# Designing a minibinder for a Streptomyces DUF6415 protein

The target is a DUF6415 family natural product biosynthesis protein from Streptomyces.

Target sequence: MKPLEAIVDDIGDVLAEQDPRESEFGEIAERLRGDLLRLVVIANAAGDGDGDAEVCRHLQRAHTLRSEALPDGSRQALGHLRRMAGVVNDLFERLAETNIVKEVG

Starting binder: HYWRELMRPFRPVMRRFRRATGTDDDADDEDDDAAAGSSAATRARISSLQSELRTYLKAIKEFLRRAQ

A model of the two together, with the target as the first chain:
């Protein structure tokens, strides 16, 4: 089970590969919504929202993007997916760094 | 510490990608339409940035695999 690597794969499917096909937008959006929810849960469990303004901002963006429906236009929907993947990436970076800092070294 | 070195070159690439695609977080009013970014030169820049992002994301996955 490698849930963190799956999150990175989802980011790559949107940001680091060719643009996804329009028929894939819905599935990708659902995976990104799950990724956002998971990262929000991890952040809240870690208690980081009180001491890190960037994490708090990213959590607010994640909540907004997770709850919005994809726009009907293909270009607008792709932009929405890119924004979702970007917030997933931002949260992932911040939370992974925090977990690493918790280890001595 | 190794994570920070890994992420250092990745962050500017992501920032440039967001600007090229019109998806940065800070510009609510201008994110609804990326018409200015439709040129062939812009598409080529986006493709190059996507390739760079792919490289860093692969390195991130390698790091995660080793950190289990």
């Amino acid at each position: 089970m490698k849930p963190l690597e799956a999150i990175v794969d989802d980011i790559g499917d949107v940001l680091a590969e060719q643009d996804p096909r329009e028929s894939e937008f819905g599935e990708i959006a659902e995976r990104l919504r799950g990724d956002l929810l998971r990262l929000v849960v991890i952040a809240n469990a870690a208690g980081d929202g009180d001491g890190d303004a960037e994490v708090c901002r990213h959590l607010q963006r994640a909540h907004t993007l997770r709850s919005e429906a994809l726009p009907d236009g293909s270009r607008q929907a792709l932009g929405h997916l890119r924004r979702m993947a970007g917030v997933v990436n931002d949260l992932f970076e911040r939370l992974a760094e925090t977990n690493i800092v918790k280890e001595v070294g | 510490h190794y994570w920070r070195e890994l992420m250092r070159p990745f962050r500017p690439v992501m920032r440039r990608f967001r600007r090229a695609t019109g998806t940065d977080d800070d510009a609510d009013d201008e994110d609804d339409d990326a018409a200015a970014g439709s040129s062939a030169a812009t598409r080529a820049r986006i493709s190059s940035l996507q390739s760079e992002l792919r490289t860093y994301l692969k390195a991130i996955k390698e790091f995660l695999r080793r950190a289990q």

Every structure and every effect on binding described here is computed, not measured.

1. What does W3K+T21E+A34Q+R54Y do to the starting binder? It is predicted to weaken binding greatly, and the mutant cannot be placed reliably. Originally, binder W3 lies against target F92, A96, E97 and I100, T21 meets target R82, and R54 forms a salt bridge with target E17. Losing the tryptophan ring and that charge pair may explain the result. The starting design remains the baseline.

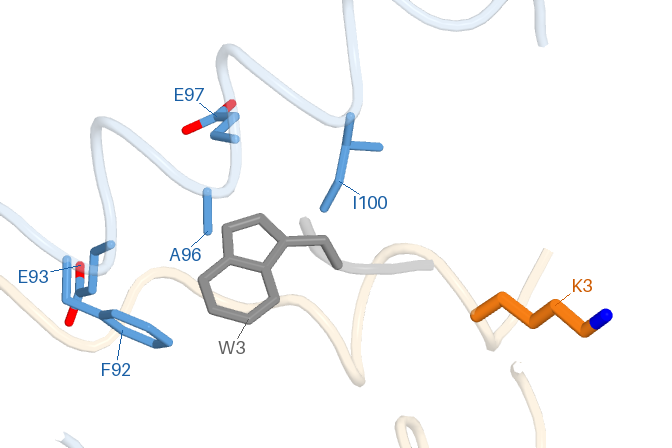
W3K is overlaid on the earlier pose near target F92, A96 and I100, with the old side chain gray, the new one orange and target residues blue. Only one of the repeated predictions is pictured each time, with dashes for its possible hydrogen bonds; some don't hold up in repeat predictions, and the text doesn't count them.

2. How does M7Y+D25Q+L53V fare? The modelled interface improves. In binder helix 1, Y7 keeps methionine's contact with target E93 and adds a hydrogen bond to target N89, although binder M14 loses touch with that residue. Loop residue Q25 gives up a salt bridge to target R61 and instead rests against target R61 and R83. The smaller V53 still reaches target L15 and A16. No single swap can take the credit, and all three enter the baseline.

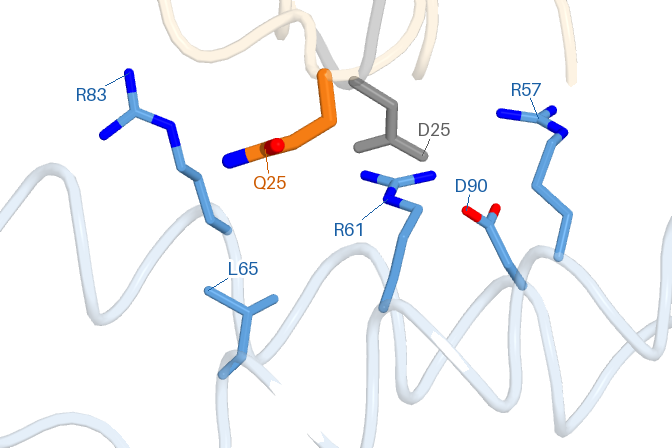
D25Q is shown with target R57, R61 and R83.

3. What follows from Y7I+Q50F+R65E? This mutant is predicted to bind far worse and has no dependable placement. Isoleucine cannot supply Y7's hydrogen bond to target N89, nor phenylalanine Q50's to target D19. R65E puts a negative charge where the binder formed a salt bridge with target E5, plausibly turning attraction into repulsion. The baseline stands.

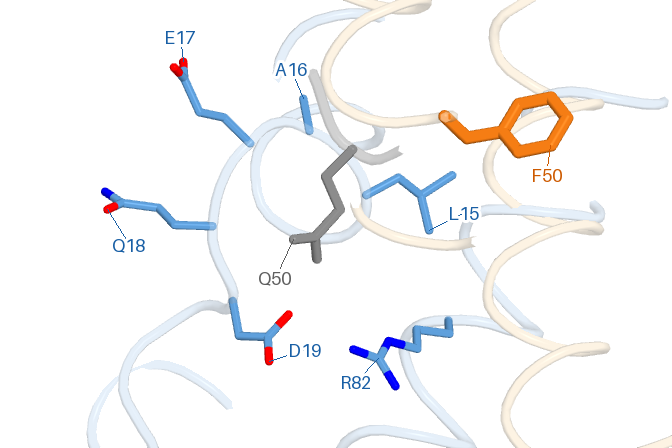
Q50F is overlaid on the earlier pose beside target A16, E17 and D19.

4. How does Y7M+R16E+E30A compare with the baseline? The modelled interaction gets weaker, so the swaps are dropped. Methionine at binder position 7 still meets target E93 but lacks the hydrogen bond to target N89. New contacts from binder Q50 to target L15 and from binder I60 to target F92 do not compensate. Positions 16 and 30 make no lasting contact, which suggests a preference for tyrosine at 7, though their altered charges could matter too.

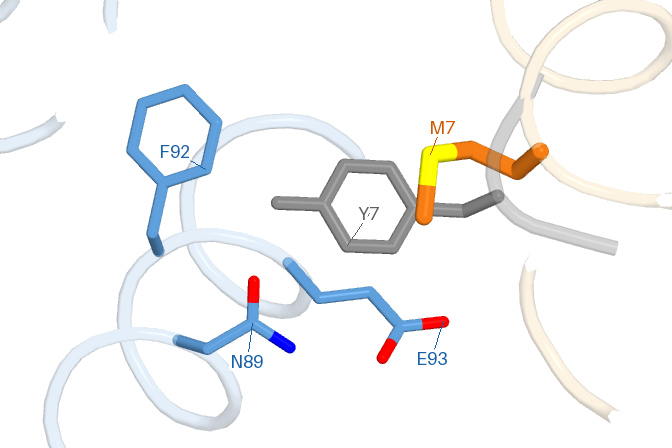
Y7M appears with target N89, F92 and E93.

5. What is the effect of Q25P+S38Q+F63T? The combination is computed to be favorable and becomes the baseline. Binder P25 keeps the contact with target R61 but not R83, while positions 38 and 63 stay off the interface. Binder W3 loses its contact with target F92 and its hydrogen bond to the backbone of target E93, and Y7 no longer hydrogen-bonds to target N89. Proline may stiffen the loop, but the contacts do not explain the gain.

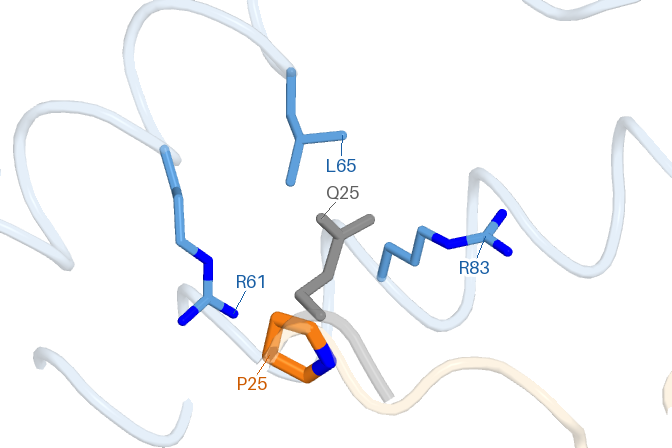
Q25P is drawn beside target R61, L65 and R83.

6. What happens with F10V+A34S+I60E? The modelled interface deteriorates sharply, leaving no trustworthy arrangement of the pair. In the baseline, binder F10 leans on target N89 and I60 on target V8. Valine has much less reach than phenylalanine, and glutamate would bring a charge up to a nonpolar side chain. Either could be costly, and none of the swaps is kept.

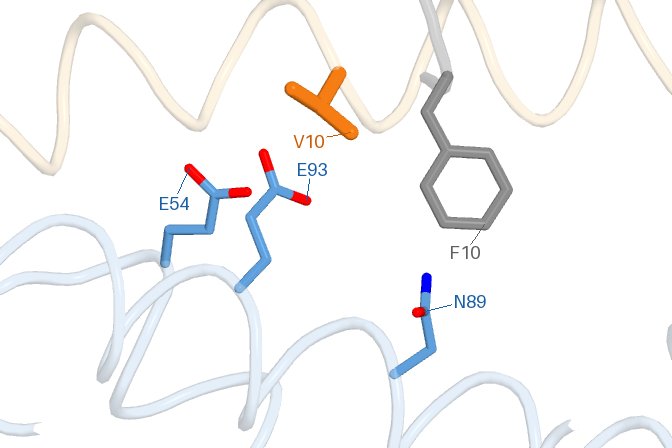
F10V is overlaid on the earlier pose near target E54, N89 and E93.

7. How does the binder respond to Y7H+L57F+L64V? Predicted binding is far worse, and the baseline holds. H7 still meets target E93, and V64 still meets target L4, E5 and F92. In binder helix 3, L57 sits against target V8 and I11, whereas F57 also spreads to target G12, L15 and N89. Touching more residues need not mean fitting better: the ring may crowd this site, or the smaller neighbors at the interface, H7 and V64, may fit less snugly.

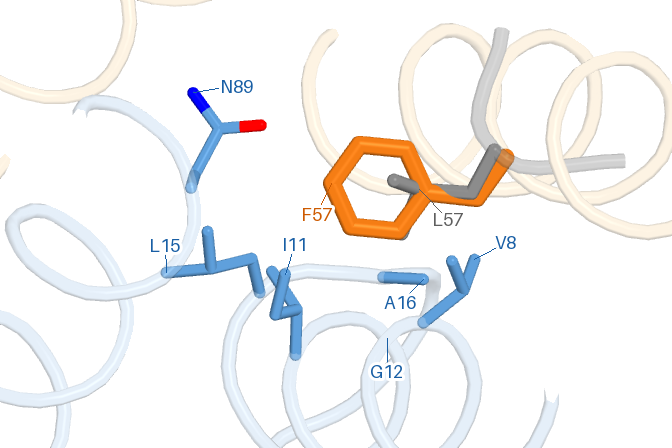
L57F is shown among target V8, I11, G12, L15 and N89.

8. What comes of P25S+Q50L+L64D+R65F? These swaps are computed to be highly unfavorable, and the binder's position becomes uncertain. L64D introduces an acid where leucine lay against target L4, E5 and F92, a poor match for both nonpolar and acidic neighbors. Leucine at 50 cannot offer a side-chain hydrogen bond to target D19, and phenylalanine at 65 cannot form the salt bridge to target E5. The baseline is unchanged.

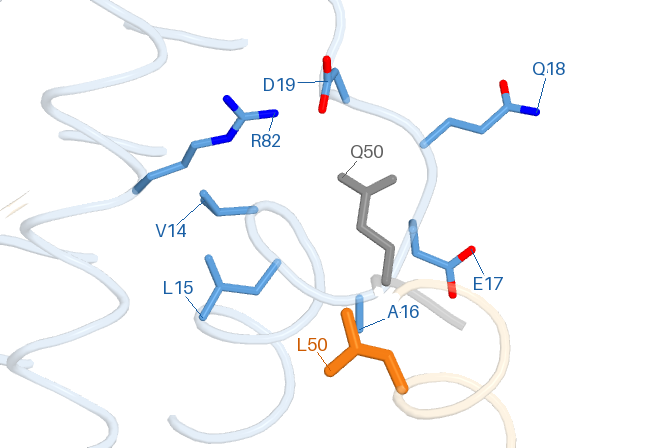
Q50L is overlaid on the earlier pose with target A16, E17 and D19.

9. Where does Y7M+M14V+A44R+E52Q lead? The modelled interaction gets much weaker, with no credible bound arrangement, and the mutant is set aside. In the baseline, binder Y7 contacts target E93 and M14 contacts target L15, while positions 44 and 52 have no steady partner. Besides the loss of the tyrosine, a short, branched valine at 14 may fail to reach target L15 or may unsettle helix 1.

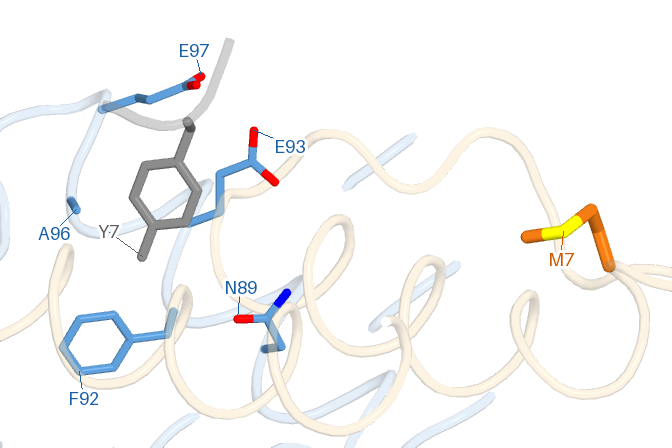
Y7M is overlaid on the earlier pose near target N89, E93 and E97.

10. What does Y7F+I46T+L57F change? It is predicted to weaken binding greatly. Binder F7 extends from target E93 to A96 and E97, and F57 adds target G12, L15, A16 and N89, while T46 loses a faint contact with target R82. Meanwhile binder F10, M14 and F17 lose contact with target N89, L15 and R82, respectively. The bulky ring at 57 may be displacing helix 1. Nothing is carried forward.

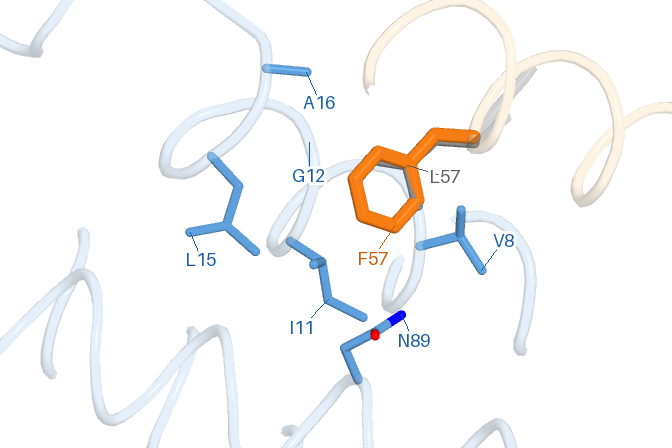
L57F appears with target V8, I11, L15, A16 and N89.

11. How does Y7M+R18K+R43Q turn out? It is predicted to bind far worse, so the baseline stays. M7 retains contact with target E93. K18 preserves the salt bridge to target D90 but loses arginine's hydrogen bond to the backbone of target G86, and binder G22 loses its backbone hydrogen bond to target R83. Arginine's broad, hydrogen-bonding tip may matter beyond its charge, although Y7M could share the blame.

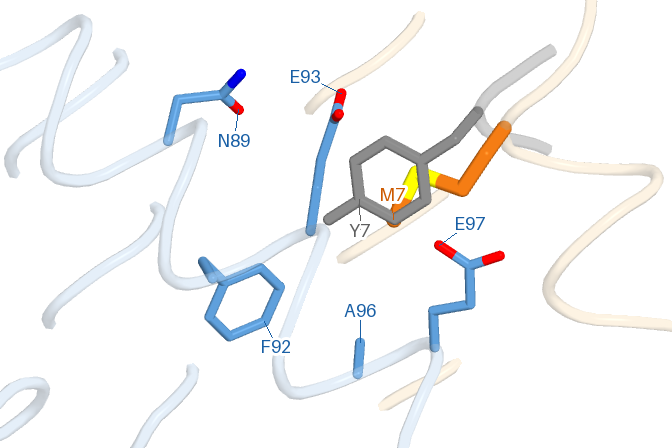
Y7M is drawn with target N89, F92, E93 and A96.

12. What results from A34W+Q50F+K61R+R65Y? The modelled interface deteriorates. Binder F50 lies against target L15, A16, E17 and R82 but gives up glutamine's hydrogen bonds. R61 maintains the salt bridge to target D9, whereas Y65 only grazes target E5 and W34 merely brushes target R75 and R82. Binder F17 and T21 also lose target R82, and F10 loses target N89. The added aromatic surface apparently does not repay these losses, and the swaps are discarded.

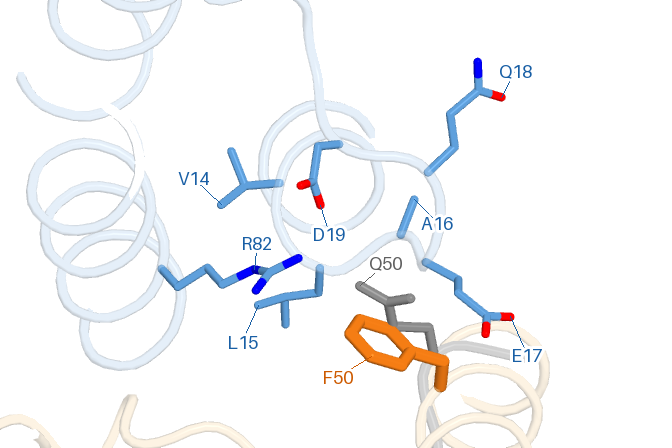
Q50F is shown beside target L15, A16, E17, D19 and R82.

13. What about A35D+I46Y+L57Q? This set is computed to be strongly unfavorable and is not retained. Binder Y46 gains a hydrogen bond to target R82, while G22 loses its own to target R83. Q57 touches target V8 and I11 just as leucine did, but now presents a polar amide to nonpolar side chains. The cost of shielding that amide from water is a plausible cause.

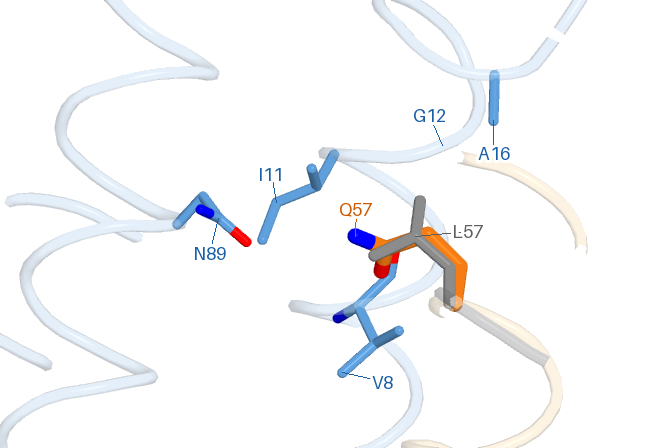
L57Q appears near target V8, I11 and G12.

14. How does I46F+R54K+L57F perform? The modelled interaction gets far weaker. Binder K54 stays against target A16 but loses the salt bridge to target E17, and F46 only skims target R82, as isoleucine did. F57 again reaches across to target L15, A16 and N89, while binder F10 loses target N89. Crowding at 57 and the missing charge pair may both contribute. The baseline remains in place.

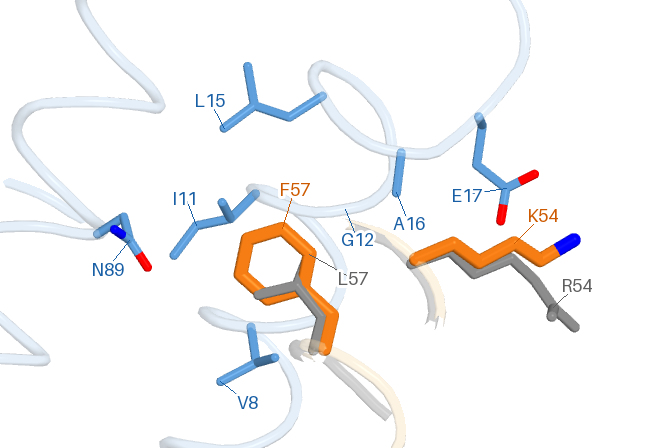
L57F and R54K are shown with target V8, I11, A16 and E17.

15. What does A35G+I46L+L57F+I60L bring? A large weakening of binding is predicted, and the baseline is kept. Binder L60 adds target F92 to its contact with target V8, and F57 adds target G12 and A16. However, binder F10 loses target N89 and G22 loses its hydrogen bond to target R83. Phenylalanine at 57 has now accompanied large predicted losses with varied partner swaps, which implicates it without isolating it.

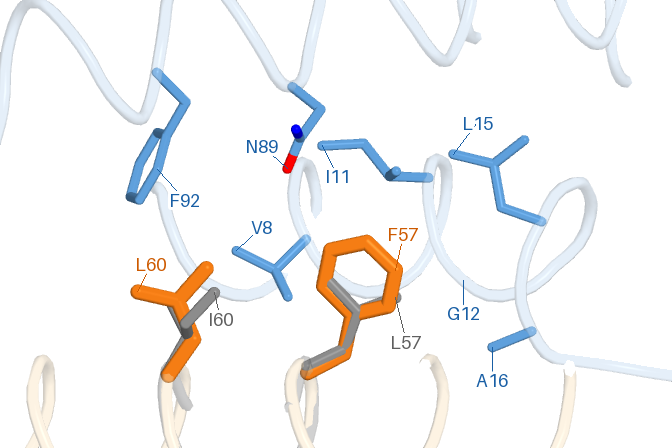
L57F and I60L are drawn among target V8, I11, G12 and F92.

16. What is the outcome of T21G+A35E+Q50A? The mutant is predicted to bind much worse and finds no reliable position. Glycine removes the side chain that binder T21 rests on target R82, and may loosen the end of helix 1. Alanine removes the amide that lets Q50 hydrogen-bond to target D19. Either loss could matter, and the baseline carries on.

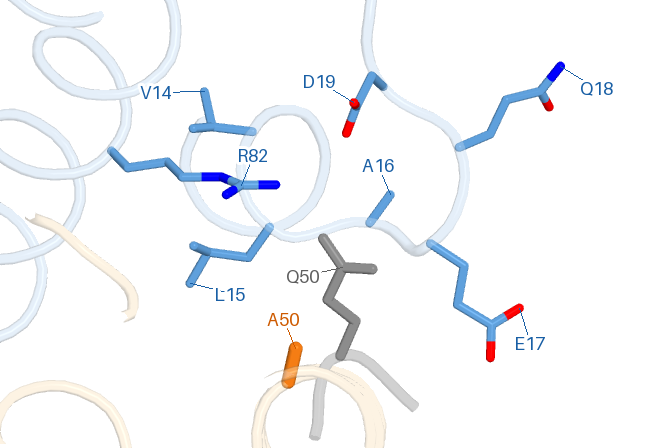
Q50A is overlaid on the earlier pose near target A16, E17 and D19.

17. How does H1S+D32E+A36E+E52Q fare? It is predicted to strengthen binding greatly, and all four swaps join the baseline. In binder helix 2, A36 had no steady partner, but E36 forms a salt bridge with target R82, despite lying near the like charge of target D19. Positions 1, 32 and 52 make no lasting contact before or after. The bridge is the most visible explanation, though indirect effects of the other swaps cannot be excluded.

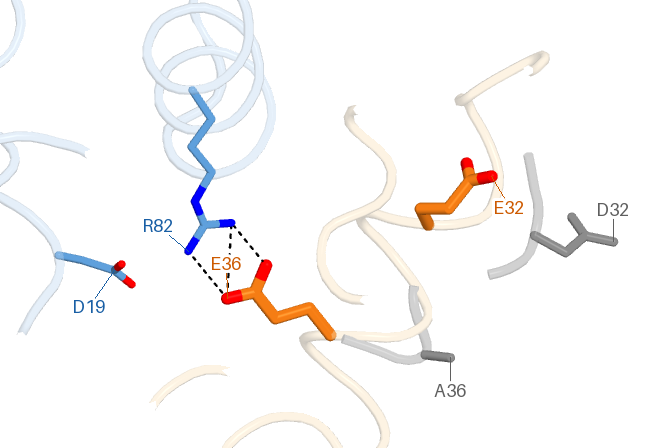
A36E and D32E are shown with target D19 and R82, with the earlier binder overlaid on the mutant's pose.

18. What happens with Q50I+R54K+K61V? The modelled interface deteriorates severely, and the binder can no longer be placed with confidence. In the baseline, binder Q50 hydrogen-bonds to target D19, while R54 and K61 form salt bridges with target E17 and D9. Isoleucine and valine cannot replace those polar side chains, and lysine at 54 lacked the bridge in mutant 14. Helix 3 probably loses its polar anchoring, and the swaps are left out.

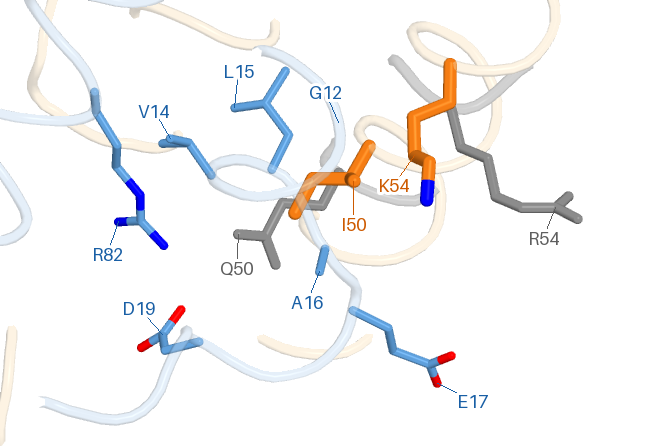
Q50I and R54K are overlaid on the earlier pose beside target A16, E17 and D19.

The best design is mutant 17, which is predicted to bind far better than the starting binder and has a confidently modelled interface. It carries H1S+M7Y+D25P+D32E+A36E+S38Q+E52Q+L53V+F63T.

Final binder: SYWRELYRPFRPVMRRFRRATGTDPDADDEDEDAAEGQSAATRARISSLQSQVRTYLKAIKETLRRAQ

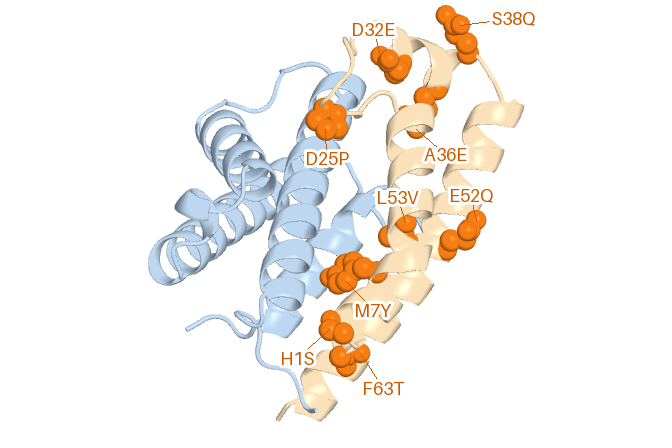
The final complex shows the target in pale blue and the binder in pale orange, with side chains that differ from the start as orange spheres.

For this target, the predictions favor an aliphatic face on binder helix 3: V53 against target L15 and A16, L57 against target V8 and I11, I60 against target V8, and L64 against target L4 and F92. Beside it they favor polar partners for the target's acids, with Q50 hydrogen-bonding to target D19, and R54, K61 and R65 pairing with target E17, D9 and E5.

On binder helix 1, the favored designs keep large side chains at W3, Y7, F10, M14 and F17, covering target A96, E93, N89 and L15. Arginines at 11 and 18 meet target E93, E97 and D90. Around target R82 and R83, the predictions favor binder T21, G22 and T23, with acidic partners at 29 and 36.

The predictions argue against an aromatic or polar residue at binder position 57, a nonpolar one at 50, acids at 60, 64 or 65, smaller side chains at 3, 10 or 14, and lysine in place of arginine at 18 or 54. Because every mutant combines several swaps, each of these preferences is an inference. Overall, the models favor matching the target's shape and charge over simply adding bulk.